Scientist: The target is a helix-turn-helix domain protein from Bacillota: MNVNKLKGKIVENEMNIRELAEKIGVDRSTLYRKLNNKGDTLSIKEANRIVYVLNLTKEEATAIFFNIDVASCAKKESEKGVECF

The starting antibody Fv has these heavy and light chains: VH: EVQLVQSGAEVKKPGASVKVSCKASGYTFTDSIMHWVRQAPGQGLEWIGGILPSPGTEKYRQKFQGRVTMTADTSTSTVYMELSSLRSEDTAVYYCARTDWSAGPESYGIAFDVWGQGTLVTVSS VL: DVQVTQSPSSLSASVGDRVTITCRSSQSNSSSGSFNSLSWYLHKPGKAPQLLIYEASNRASGVPDRFSGSGSGTDFTLTISSLQPEDFATYYCMQSQFPLSTFGQGTKVEIK

Where do they meet?

Colleague: Around target Y52, with each chain numbered sequentially. Heavy I33, heavy L52 and light F98 rest against it, while heavy G50 and K59 hydrogen-bond to it. Nearby, heavy W101 meets target N48 and V51, and heavy D31 forms a salt bridge with target K45. All structures and binding outcomes here are computed, not measured.

Scientist: What does heavy I110F do in CDR-H3?

Colleague: It underperforms the start in silico. The isoleucine has no stable target contact, and with phenylalanine the complex cannot be modelled reliably, so contacts offer no explanation.

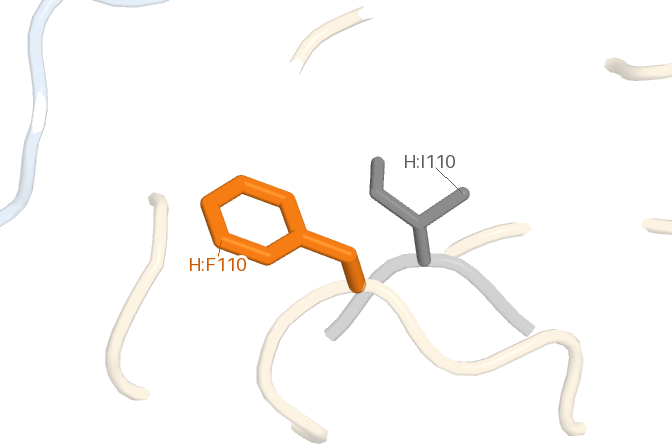
Heavy I110F, old side chain gray and new orange; target residues, blue in these close-ups, are too distant to appear. The close-ups each come from a single predicted structure, whose polar contacts are dashed; the description keeps to bonds found in a majority of the models.

Scientist: And heavy P55Q in CDR-H2?

Colleague: It is predicted to be damaging. Proline lies against target K23, I24 and G25, where a helix ends, whereas the glutamine design has no dependable placement. The rigid ring may shape the loop to fit there.

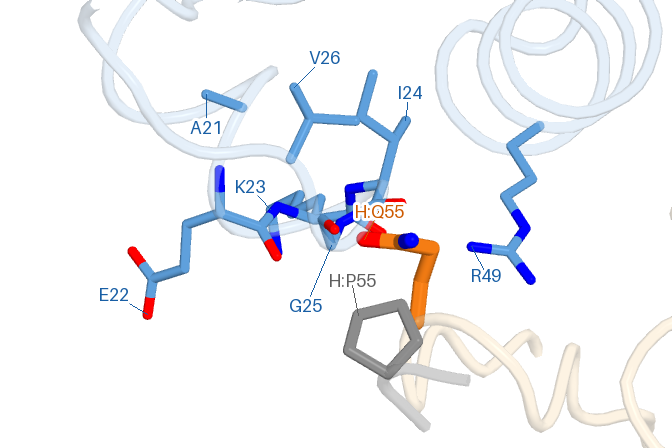
Heavy P55Q overlaid on the earlier pose, beside target K23, I24 and G25.

Scientist: What about heavy E58M, in the same loop?

Colleague: That underperforms in silico too, leaving the start as the running best. The glutamate makes no lasting contact and the mutant's pose is uncertain, so the cause is unclear.

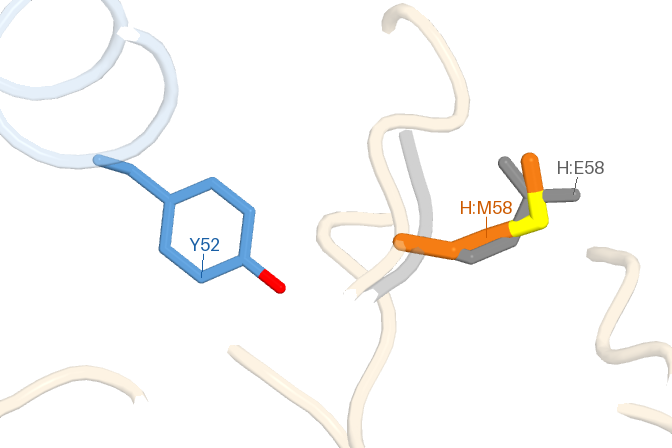
Heavy E58M overlaid on the earlier pose, near target Y52.

Scientist: How does light F98G fare in CDR-L3?

Colleague: It is predicted to be advantageous and becomes the running best. Phenylalanine presses against target Y52 and N55, while glycine only grazes target N55 and L56. The antibody shifts, bringing light P99 onto target Y52, heavy P105 onto target I44 and heavy Y108 onto target A61, though some heavy-chain hydrogen bonds go. Removing bulk may let it settle better overall.

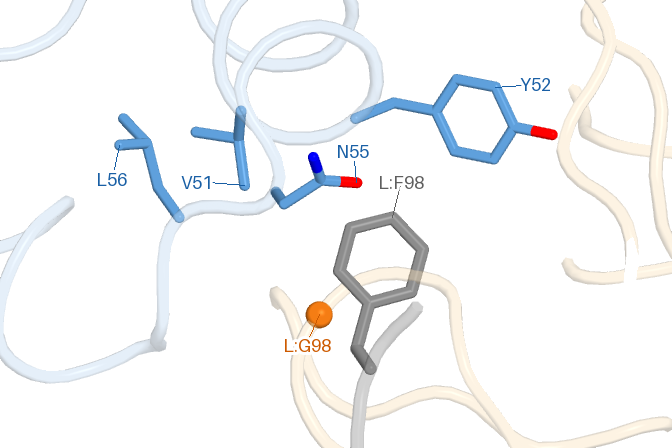
Light F98G with target Y52, N55 and L56.

Scientist: Suppose heavy P55N and heavy W101Y come together.

Colleague: The pair is predicted to be severely damaging and is dropped. Proline covers target K23 to G25, and the CDR-H3 tryptophan contacts target N48, V51 and Y52. Replacing both leaves no trustworthy pose, and neither mutation can be blamed alone.

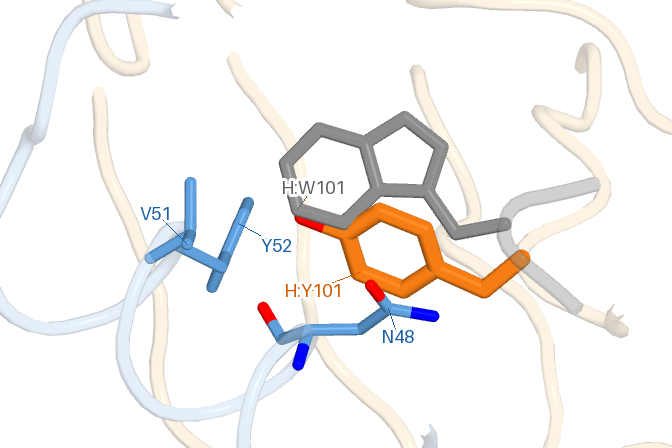
Heavy W101Y overlaid on the earlier pose, with target N48, V51 and Y52.

Scientist: And heavy S107F with light Q97R?

Colleague: This design outperforms the running best in silico, so both carry forward. Neither original residue has a steady contact. The CDR-H3 phenylalanine now reaches target A47, A61 and F65, while the CDR-L3 arginine brushes target T57. Covering that hydrophobic patch plausibly helps, but this design cannot divide the credit.

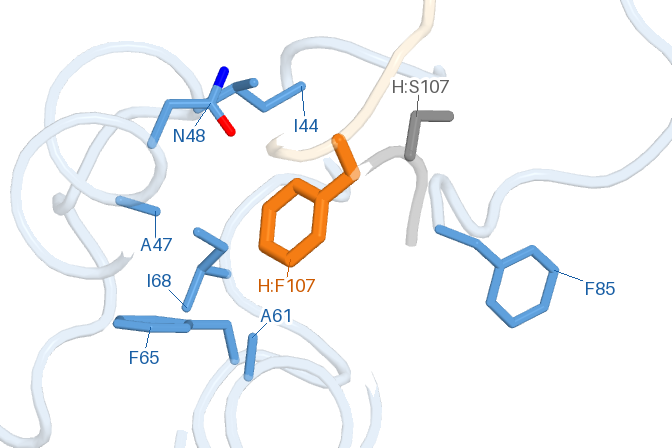
Heavy S107F with target A47, A61 and F65.

Scientist: What happens with heavy I51F plus heavy Y108L?

Colleague: They are predicted to be tolerated, without displacing the running best. Heavy 51 goes from skimming target Y52 to hydrogen-bonding it through the backbone. At heavy 108, leucine keeps target V51 but exchanges target K58 and A61 for Y52. Gains and losses may cancel.

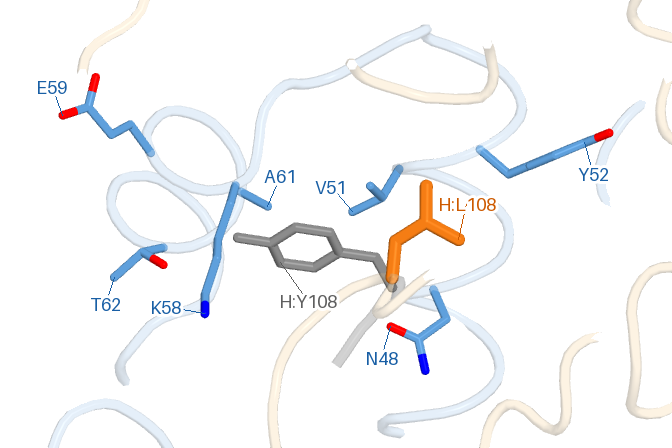
Heavy Y108L with target V51, Y52, K58 and A61.

Scientist: And heavy T57S in CDR-H2?

Colleague: It comes out level in silico, and threonine stays. Both side chains carry a hydroxyl and hydrogen-bond to the backbone of target K23, which probably explains the tie.

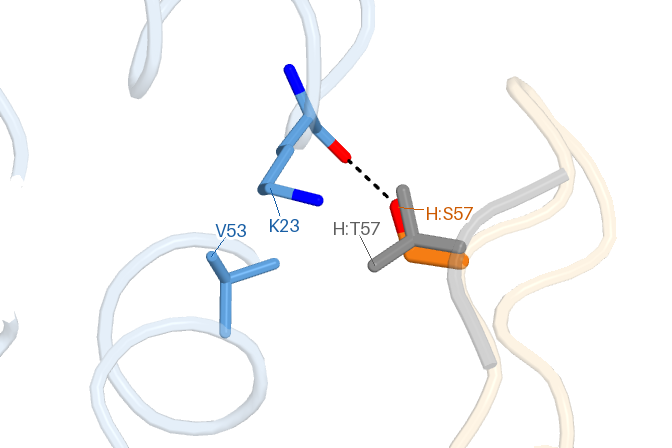
Heavy T57S with target K23 and V53.

Scientist: What does heavy F107T do?

Colleague: It underperforms badly in silico, so phenylalanine remains. The ring lies against target A47, A61 and F65, whereas threonine yields no reliable pose. A small polar residue presumably cannot cover this patch, consistent with serine's lack of contact.

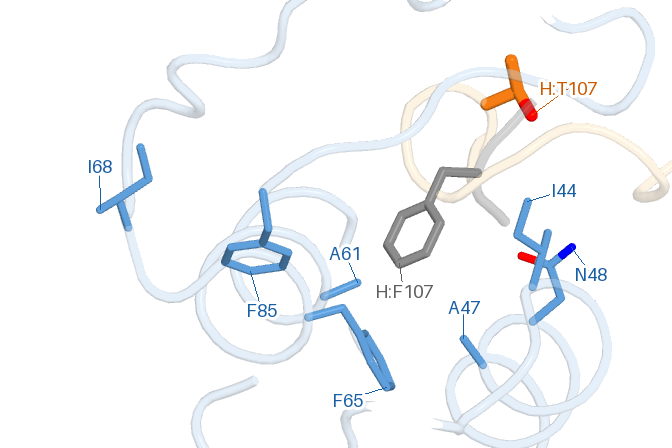
Heavy F107T with target A47, A61 and F65.

Scientist: How about heavy W101L?

Colleague: This mutation is predicted to be advantageous and is kept. Tryptophan touches target N48, R49 and Y52. Leucine retains only target N48, adding a hydrogen bond to it from its backbone. Heavy I51 gains a backbone hydrogen bond to target Y52, and heavy S102 meets target K45. A smaller side chain may let these loops approach more closely.

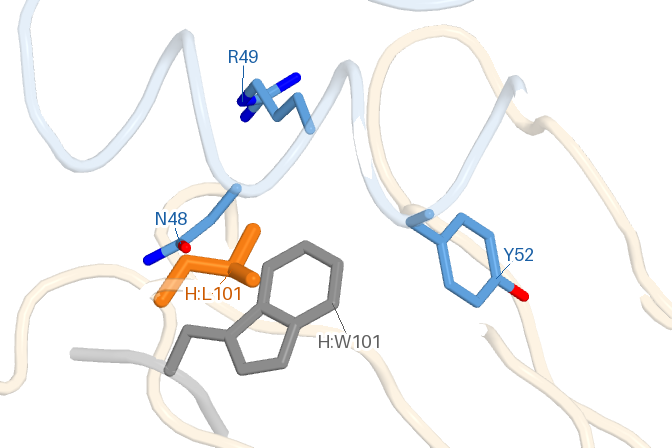
Heavy W101L with target N48, R49 and Y52.

Scientist: And heavy E106N, also in CDR-H3?

Colleague: It is predicted to be tolerated, with the running best unchanged. Glutamate only skirts target N48, K58 and F85, and asparagine holds no contact, so little seems at stake.

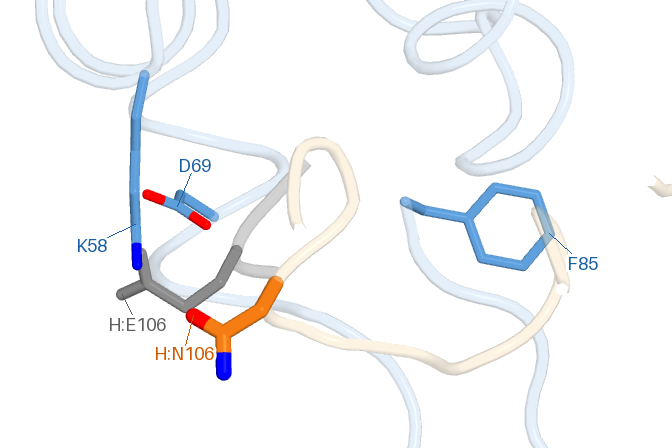
Heavy E106N with target K58, D69 and F85.

Scientist: What about light P99M in CDR-L3?

Colleague: It underperforms in silico and is set aside. Proline contacts target Y52 and N55, methionine only the tyrosine. Despite new contacts elsewhere, target Y52 loses its hydrogen bonds with the heavy G50 and I51 backbones and its packing with heavy L52. The longer side chain may disturb that arrangement.

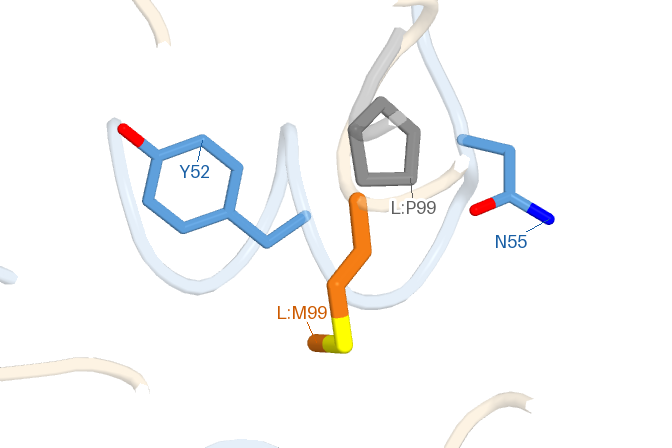
Light P99M with target Y52 and N55.

Scientist: What does heavy I110F do on the present running best?

Colleague: Here it outperforms in silico and carries forward. Isoleucine has no steady contact, but phenylalanine reaches target V51 and Y52. The pose moves, adding backbone hydrogen bonds from heavy L52 and T57 to target Y52, while light F35 leaves target K58 and E59. The same mutation underperforms on the starting design, so the intervening mutations may make room for the ring.

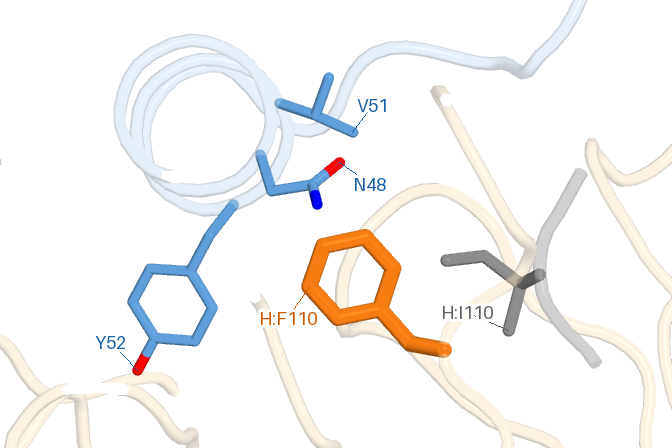
Heavy I110F with target N48, V51 and Y52.

Scientist: And light P99N?

Colleague: It is predicted to be highly damaging, so proline stays. Asparagine keeps proline's contact with target Y52 and adds hydrogen bonds to target Y52 and N55. However, the antibody repositions, and heavy L52 and T57 lose their backbone bonds to target Y52. Together with methionine, this suggests that proline's rigidity helps align both chains.

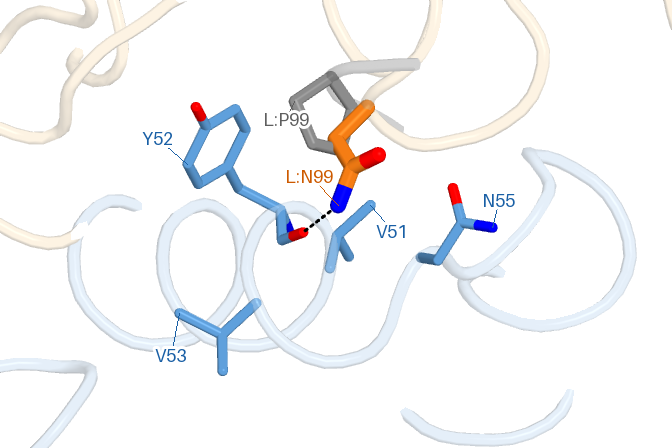
Light P99N with target V51, Y52, V53 and N55.

Scientist: How does heavy G50L fare in CDR-H2?

Colleague: It underperforms by a wide margin in silico and is discarded. Glycine's backbone hydrogen-bonds to target Y52, while the leucine design cannot be placed with confidence. There is probably no room for a bulky side chain.

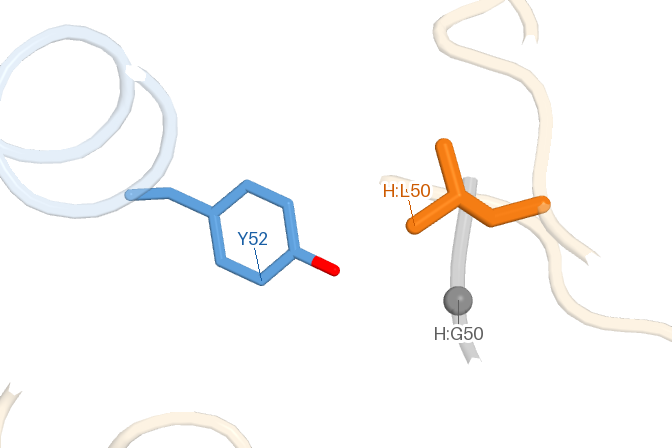
Heavy G50L with target Y52.

Scientist: And heavy T30Q in CDR-H1?

Colleague: The swap is predicted to be tolerated, and the running best stands. Both residues hydrogen-bond to target R49 through their backbone, so the side chain seems to matter little.

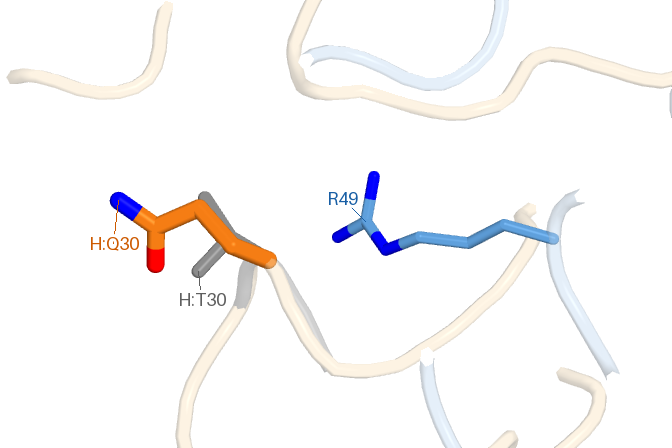
Heavy T30Q near target R49, with the old binder overlaid on the new pose.

Scientist: Which design is best overall?

Colleague: The one with heavy W101L, S107F and I110F plus light Q97R and F98G. It far outperforms the start in silico, with a confidently modelled interface: VH: EVQLVQSGAEVKKPGASVKVSCKASGYTFTDSIMHWVRQAPGQGLEWIGGILPSPGTEKYRQKFQGRVTMTADTSTSTVYMELSSLRSEDTAVYYCARTDLSAGPEFYGFAFDVWGQGTLVTVSS VL: DVQVTQSPSSLSASVGDRVTITCRSSQSNSSSGSFNSLSWYLHKPGKAPQLLIYEASNRASGVPDRFSGSGSGTDFTLTISSLQPEDFATYYCMQSRGPLSTFGQGTKVEIK

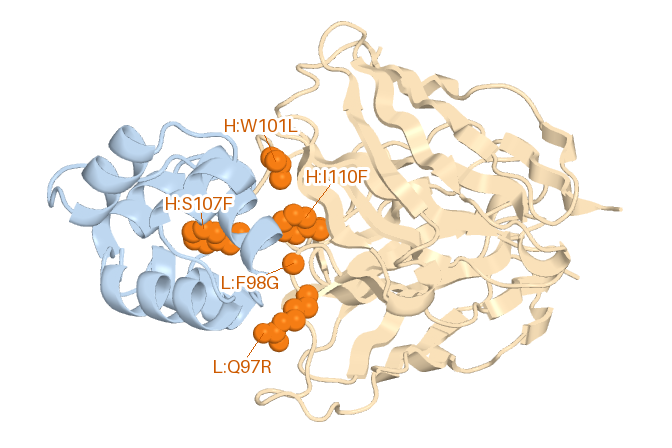
The final complex, target pale blue and binder pale orange, with side chains that differ from the start as orange spheres.

Scientist: So what does this target want from a binder?

Colleague: The predictions favor enclosing target Y52 with nonpolar side chains at heavy I33, L52 and F110 and light P99, backed by hydrogen bonds from CDR-H2. Complementary charges surround that core: heavy D31 pairs with target K45, light E55 with target K58, and light R97 with target E60.

They also favor glycine over phenylalanine at light 98 and leucine over tryptophan at heavy 101. Aromatic rings depend on context. Heavy F110 helps only in the later background, and heavy F107 is strongly preferred to threonine when it covers target A47, A61 and F65, although that packing is not among the final pose's contacts.

Heavy 30, 57 and 106 accept the polar swaps tried. The predictions argue against adding bulk at heavy G50, replacing the prolines at heavy 55 and light 99, or gaining local hydrogen bonds at the expense of the fit around target Y52.